# Side-chain swaps in a minibinder for dihydroneopterin aldolase/epimerase

The target is a dihydroneopterin aldolase/epimerase domain-containing protein from a Rhodospirillaceae bacterium.

Target sequence: MVCSSKVTIKDLSLEADIGSCNSKDNMQLVHLLDLSLVIDPSLVLIKNDGMELVFDYDPLIAKILQLSGECHYDTQERLLTRIIHACAGHAEIQRVTVNLRKTPVVNDGFLGLEVTVDNKYLDELRLAS

Starting minibinder: RRVELDTENPRVRERAQELLAIAPEGEPERQVAILERIARYLARRFLRRDGDITRALFRIRVVDDDGEVVDRVNVEVQ

Computed backbone of the complex, before any changes:
């Protein structure tokens, strides 16, 4: 039997400074992040109630908020890459799916990037650090 | 930089200080904005998770290397 579990964050608003804007128009662009972190089911299916028994994702969220606001990014790809690297700093994470997108684009649409990296890619990042 | 927290719950205070001690990089206005956003995230987490906490107030003072206060931001969530 296969048991899997993940931590998900959806529609996290990032106040990120991304892209080259030569337009003088003020655009109310919002950058949104979806994050899916595959973790061991033992960190979700706990027998007692305690914060020490689960994956503590608050430091990761704080780091992502720091990364998004600390500088200008020419591309969404650069911020997305830094978010993946931040996830690799947490050994509990076995697979990451990151979706970074902006809205509105063409009416109320979204334009963005989604990438999934597995444990092999994450382990390579961990060794390189 | 030094961050001060005003709350009755000692776990909230200790936790916030751990997460706000992440040293933001970049220009001073970006650093203040980052700290405010992290504080708002924490406030919402504690208010939603712990029904005994009905108000979260974080006082952010940014102090330079000479000990002078260069910015003050209050974050309040109810």
């Amino acid at each position: 039997m296969v048991c899997s579990s993940k931590v998900t964050i959806k529609d996290l608003s990032l106040e990120a400074d991304i892209g080259s804007c030569n337009s003088k128009d003020n655009m109310q662009l919002v950058h949104l992040l979806d994050l899916s972190l595959v973790i061991d089911p033992s960190l979700v299916l706990i027998k007692n109630d305690g914060m020490e028994l689960v994956f503590d994702y608050d430091p990761l969220i704080a780091k992502i908020l720091q990364l998004s606001g600390e500088c200008h990014y020419d591309t969404q790809e650069r911020l997305l890459t830094r978010i993946i690297h931040a996830c690799a700093g947490h050994a509990e994470i076995q697979r990451v799916t990151v979706n970074l997108r902006k809205t509105p684009v063409v009416n109320d649409g979204f334009l963005g990037l989604e990438v999934t990296v597995d444990n092999k890619y994450l382990d390579e990042l961990r060794l390189a650090s | 930089r030094r961050v001060e927290l005003d709350t009755e719950n000692p776990r909230v205070r200790e936790r916030a200080q751990e997460l706000l001690a992440i040293a933001p990089e970049g220009e001073p206005e970006r650093q203040v904005a980052i700290l405010e956003r992290i504080a708002r995230y924490l406030a919402r987490r504690f208010l939603r998770r712990d029904g005994d906490i009905t108000r979260a107030l974080f006082r952010i003072r940014v102090v330079d290397d000479d000990g002078e206060v260069v910015d003050r931001v209050n974050v309040e969530v109810q």

All structures and binding effects here are computed and would need experimental confirmation.

## 1. Ile22Gln

Ile22, in the binder's first helix, grazes the target's Pro59, Ala62, Lys63 and Gln66. Against the starting design, our reference, Ile22Gln is computed to be negative for binding. The candidate has no reliable docked position, perhaps because a polar amide suits Pro59 and Ala62 poorly.

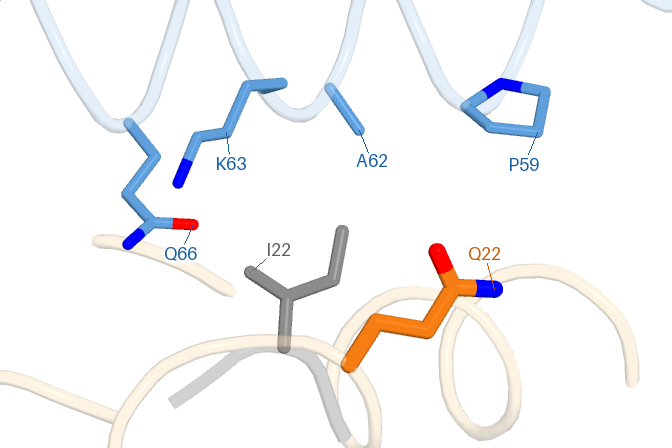
Ile22Gln near target Pro59, Ala62, Lys63 and Gln66, with the old side chain gray, the new one orange and target residues blue. Throughout, dashed lines are the polar contacts of just the one model drawn; the text counts only contacts that most of the models share.

## 2. Arg37Met

In the binder's second helix, Arg37 hydrogen-bonds to the backbone of target Ser13 and rests against Glu15. The predicted effect of Arg37Met is positive, and this candidate becomes the reference. Methionine lies against target Leu14, Glu15 and Leu65, while binder Glu25 no longer sits close to the like-charged target Glu70. Removing a bulky cation from a partly greasy spot may be what helps.

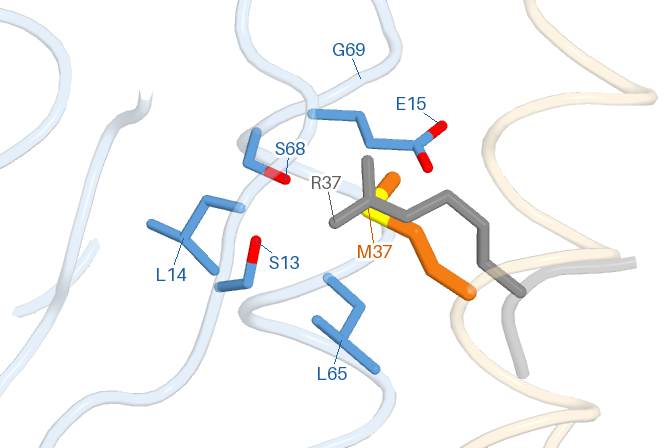
Arg37Met among target Ser13, Leu14, Glu15 and Leu65.

## 3. Arg15Tyr

The binder's Arg15, in helix 1, forms salt bridges with target Asp56 and Asp58. Basically, Arg15Tyr pushes predicted binding far downward. No convincing complex emerges, probably because neutral tyrosine cannot balance the two carboxylates.

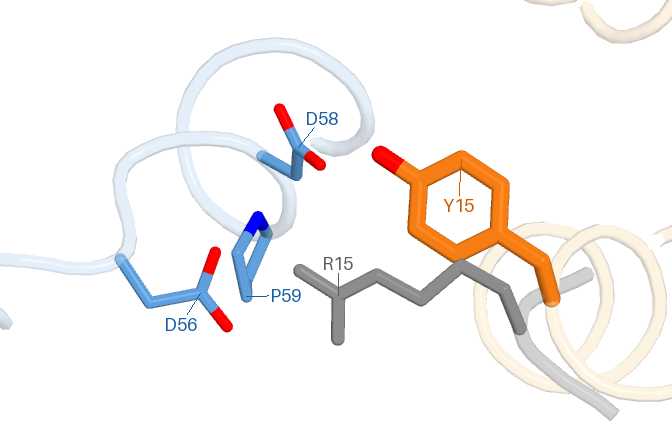
Arg15Tyr laid onto the earlier design's pose, by target Asp56, Asp58 and Pro59.

## 4. Ala33Glu

Ala33, in binder helix 2, just brushes target Glu15. Honestly, the Ala33Glu mutant looks like a big step backward in the predictions. Its placement becomes uncertain, and repulsion between the two glutamates is a plausible cause.

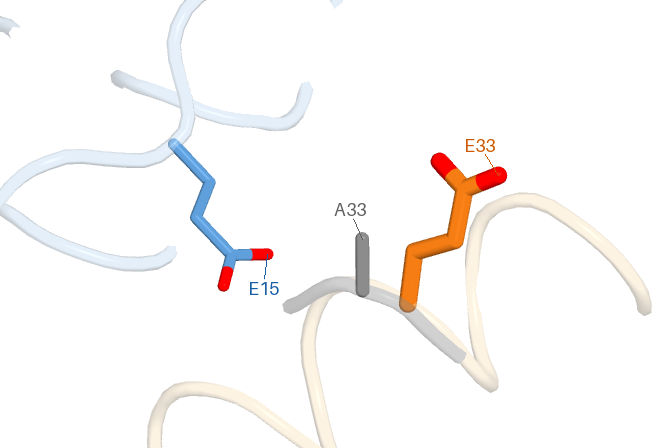
Ala33Glu beside target Glu15.

## 5. Phe46Glu

Phe46, also in binder helix 2, has no lasting contact with the target. What Phe46Glu does to predicted binding is reduce it. Glutamate makes no steady contact either, so the interface offers no explanation, though the ring may support the binder's own fold.

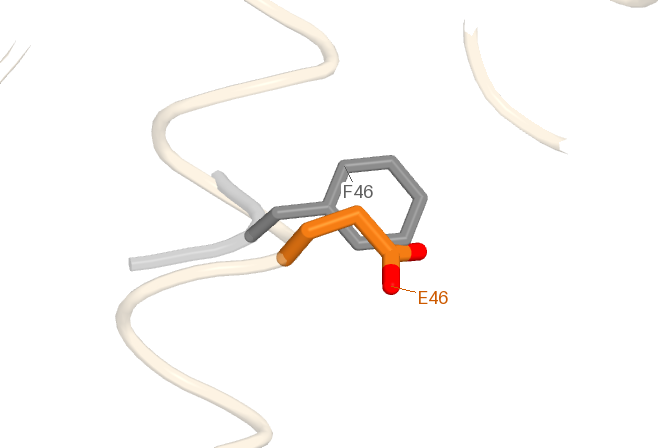
Phe46Glu, with the old binder laid onto the new pose and no target residue close enough to draw.

## 6. Arg30His

From binder helix 2, Arg30 pairs with target Asp17 and leans on Glu70 and Cys71. Compared with the reference, Arg30His is computed to be strongly negative for binding. The candidate cannot be placed with confidence. Shorter and mostly uncharged, histidine probably serves this acidic neighborhood poorly.

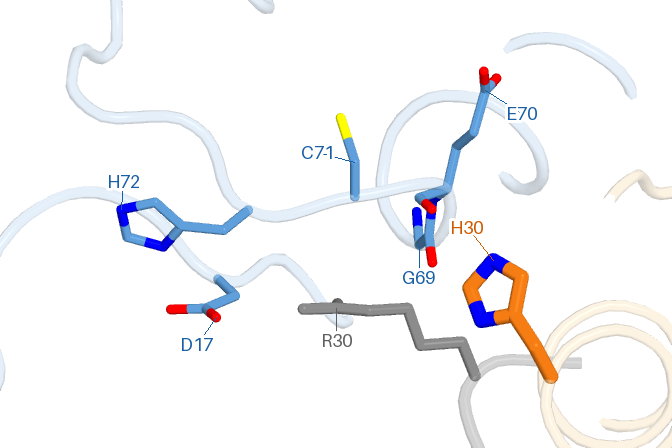
Arg30His near target Asp17, Glu70, Cys71 and His72.

## 7. Ala33Pro

This swap revisits the binder's Ala33, at the fringe of target Glu15. The modelled effect of Ala33Pro on binding is negative. Proline keeps the same faint contact, so the cost may come from straining the helix.

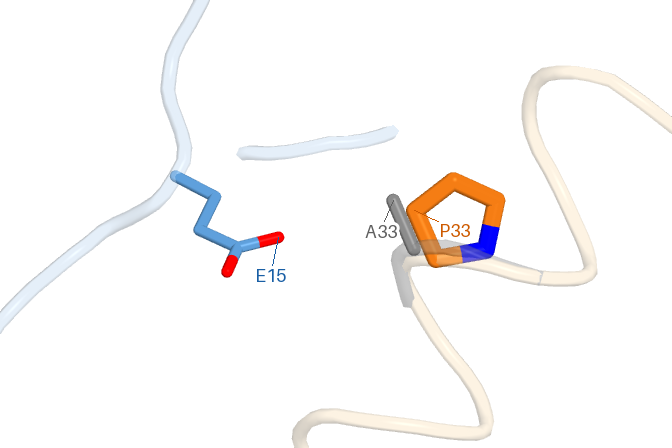
Ala33Pro beside target Glu15.

## 8. Pro24Leu

Pro24, late in binder helix 1, skims target Gln66. Pro24Leu pushes predicted binding sharply upward, making this the new reference. Leucine itself has no steady target contact. Elsewhere, binder Ile22 settles onto target Pro59, and binder Arg30 loses its salt bridge to target Asp17. These shifts do not clearly explain the gain, but removing proline may let the helix end take a better shape.

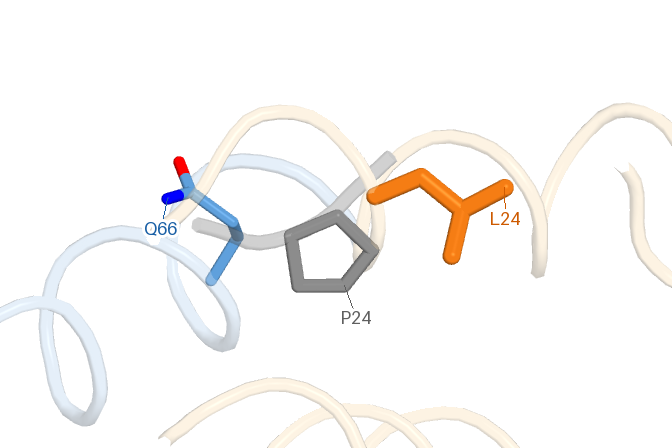
Pro24Leu near target Gln66.

## 9. Gly26Gln

Gly26, in the loop between the binder's first two helices, lightly touches target Gln66. The Gly26Gln mutant looks like a major setback for predicted binding. Glutamine reaches target Gln66 and Glu70, but binder Ile22 slips off target Pro59. The turn may need backbone angles that glycine adopts most easily.

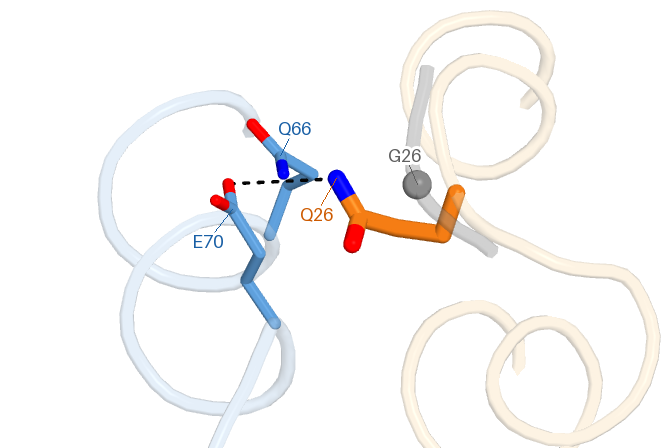
Gly26Gln by target Gln66 and Glu70.

## 10. Asp6Glu

Asp6 sits in a binder loop without consistent target contact. What Asp6Glu does to predicted binding is essentially nothing, so the reference stands. Glutamate keeps the charge and likewise leaves the target alone.

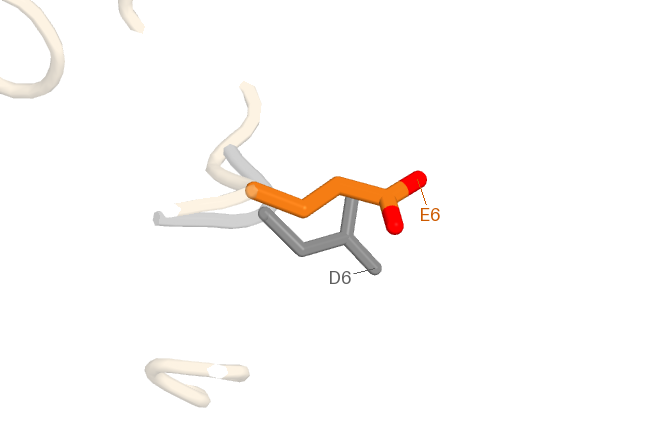
Asp6Glu, with no target residue close enough to draw.

## 11. Arg44Phe

Arg44 belongs to binder helix 2 but does not steadily engage the target. Against the reference, Arg44Phe computes as flat for binding and is not kept. Phenylalanine finds no partner either, which likely explains why so different a side chain is tolerated.

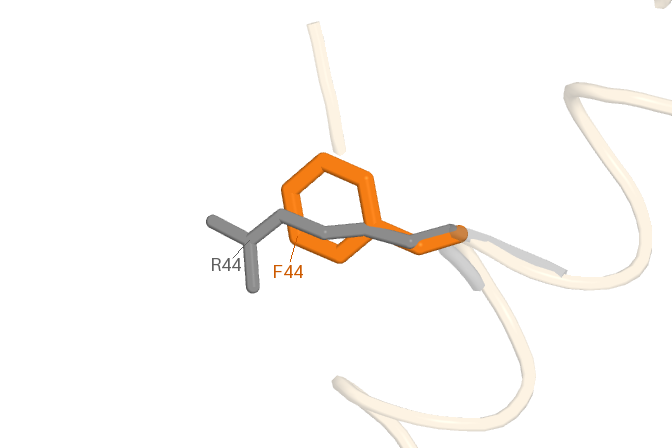
Arg44Phe, with no target residue near enough to show.

## 12. Met37Leu

In the reference, binder Met37 rests on target Glu15 and Leu65. The predicted effect of Met37Leu is negative. Leucine keeps Glu15 but loses Leu65, and its branched shape may fit awkwardly here.

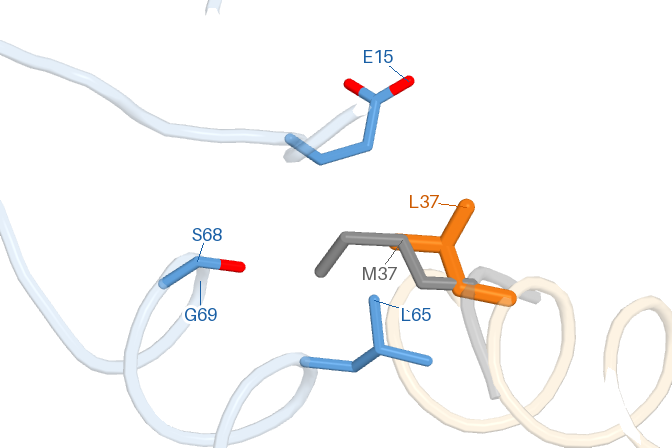
Met37Leu among target Glu15, Leu65, Ser68 and Gly69.

## 13. Ile38Val

Ile38, in binder helix 2, nestles against target Ala62 and Leu65. Basically, Ile38Val moves predicted binding nowhere, and isoleucine stays. Valine keeps both contacts, although binder Ile22 loses its packing against target Gln66. A slightly smaller hydrophobic group seems sufficient.

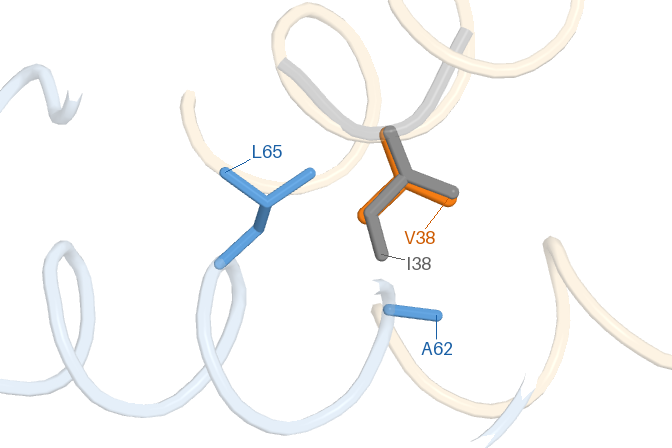
Ile38Val against target Ala62 and Leu65.

## 14. Met37Pro

Next comes another swap of binder Met37, which lies on target Glu15 and Leu65. Honestly, the Met37Pro mutant looks like a wash in the predictions, and methionine remains. Proline only grazes those two residues, yet holds level where leucine does not. Packing alone therefore cannot explain this position's preferences.

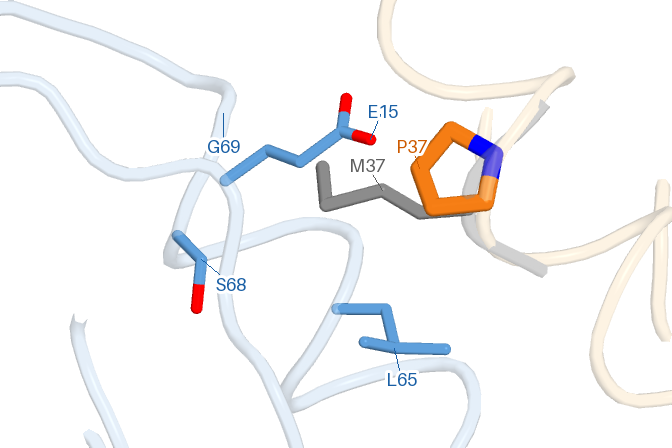
Met37Pro among target Glu15, Leu65, Ser68 and Gly69.

## 15. Ile22Pro

Binder Ile22 now sits snugly against target Pro59, Ala62, Lys63 and Gln66. Relative to the reference, Ile22Pro reduces predicted binding. Proline retains only a faint touch on Gln66, while binder Arg30 regains its salt bridge to target Asp17. As with glutamine, losing isoleucine's hydrophobic cover is the likely cost, and proline may also bend the helix.

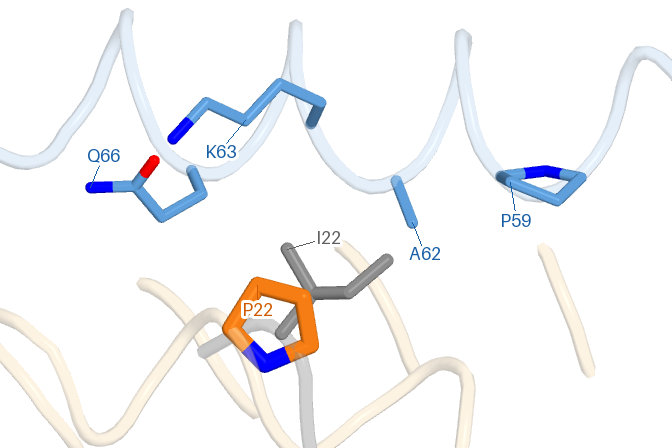
Ile22Pro near target Pro59, Ala62, Lys63 and Gln66.

## 16. Tyr41Met

Tyr41, in binder helix 2, hydrogen-bonds to target Asp58 and lies across Asp58, Ile61 and Leu65. Tyr41Met is computed to be strongly negative for binding. No dependable arrangement is found, presumably because methionine supplies neither the broad ring nor the hydroxyl.

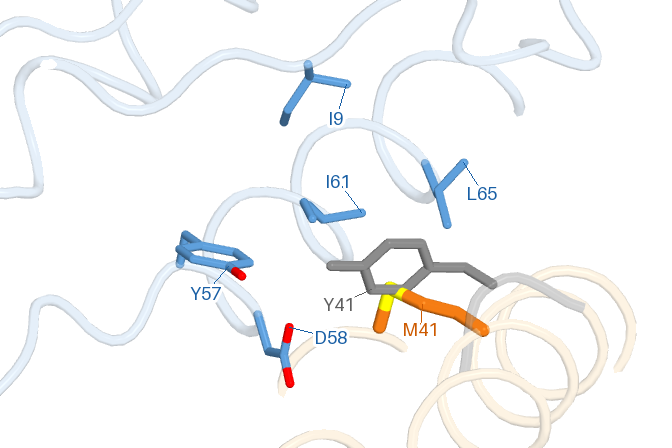
Tyr41Met among target Tyr57, Asp58, Ile61 and Leu65.

## 17. Arg30Leu

Binder Arg30 currently leans on target Glu70 and Cys71, without the Asp17 salt bridge. The expected effect of Arg30Leu on binding is negative. Leucine holds only Glu70, and binder Ile22 comes off target Pro59. Together with histidine, this suggests that arginine's length or charge matters even without that bridge.

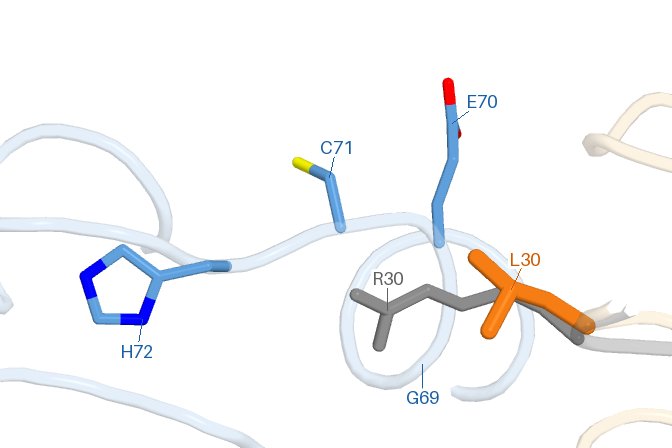
Arg30Leu by target Gly69, Glu70, Cys71 and His72.

## 18. Ile38Lys

This candidate replaces binder Ile38, which covers target Ala62 and Leu65. Ile38Lys drives predicted binding steeply downward. The binder has no well-defined position on the target, probably because a charge is costly to bury on a nonpolar patch that accepts valine.

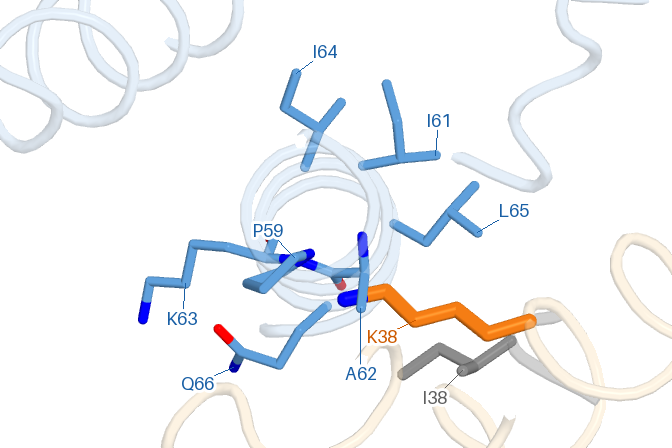
Ile38Lys laid onto the earlier design's pose, near target Ile61, Ala62, Leu65 and Gln66.

## 19. Glu25Ser

Glu25, at the end of binder helix 1, forms a salt bridge with target Lys63. The Glu25Ser mutant looks like a wash for predicted binding and is not adopted. Serine merely brushes target Lys63 and Gln66, and binder Ile22 loses its packing on target Pro59. Neither that contact nor the salt bridge appears essential alone.

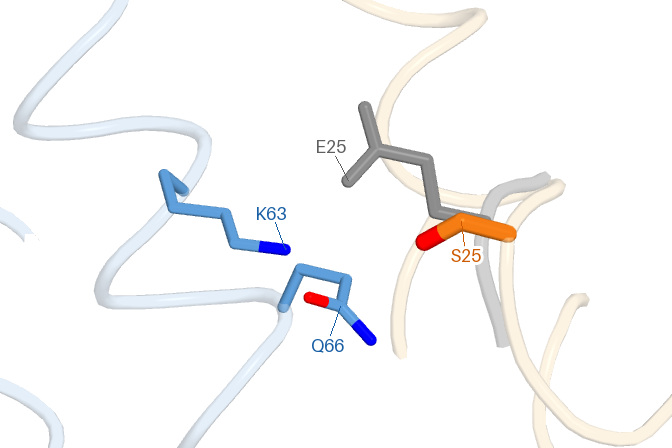
Glu25Ser near target Lys63 and Gln66.

## What this target wants

The best design is candidate 8, carrying Pro24Leu/Arg37Met. Its interface is confidently modelled, and it is predicted to bind far better than the start.

Final minibinder: RRVELDTENPRVRERAQELLAIALEGEPERQVAILEMIARYLARRFLRRDGDITRALFRIRVVDDDGEVVDRVNVEVQ

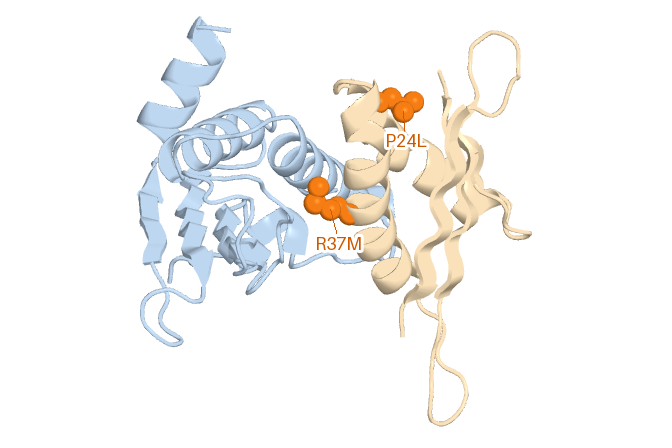
The final complex, with the target pale blue, the binder pale orange and the swapped side chains as orange spheres.

The predictions favor hydrophobic cover along the target's helical face from Pro59 to Gln66. On the binder, that means isoleucine at 22, isoleucine or valine at 38, and Tyr41, which combines packing with a hydrogen bond to target Asp58. At binder position 37, methionine beats arginine and leucine, while proline matches it for unclear reasons.

At the acidic edges, the predictions favor binder Arg15 by target Asp56 and binder Arg30 by target Glu70. Binder Leu19, Ile34 and Arg45 also line the interface, the last pairing with target Asp58, but no candidate tests them.

Within the binder, the models prefer leucine over proline at 24, along with keeping Gly26, Ala33 and Phe46, even though all four touch the target little or not at all. Positions 6, 25 and 44 tolerate the swaps tried. The predictions argue against burying a charge at 38, placing an acid at 33 beside target Glu15, putting proline at 22 or 33, and giving up Tyr41, Arg15 or Arg30.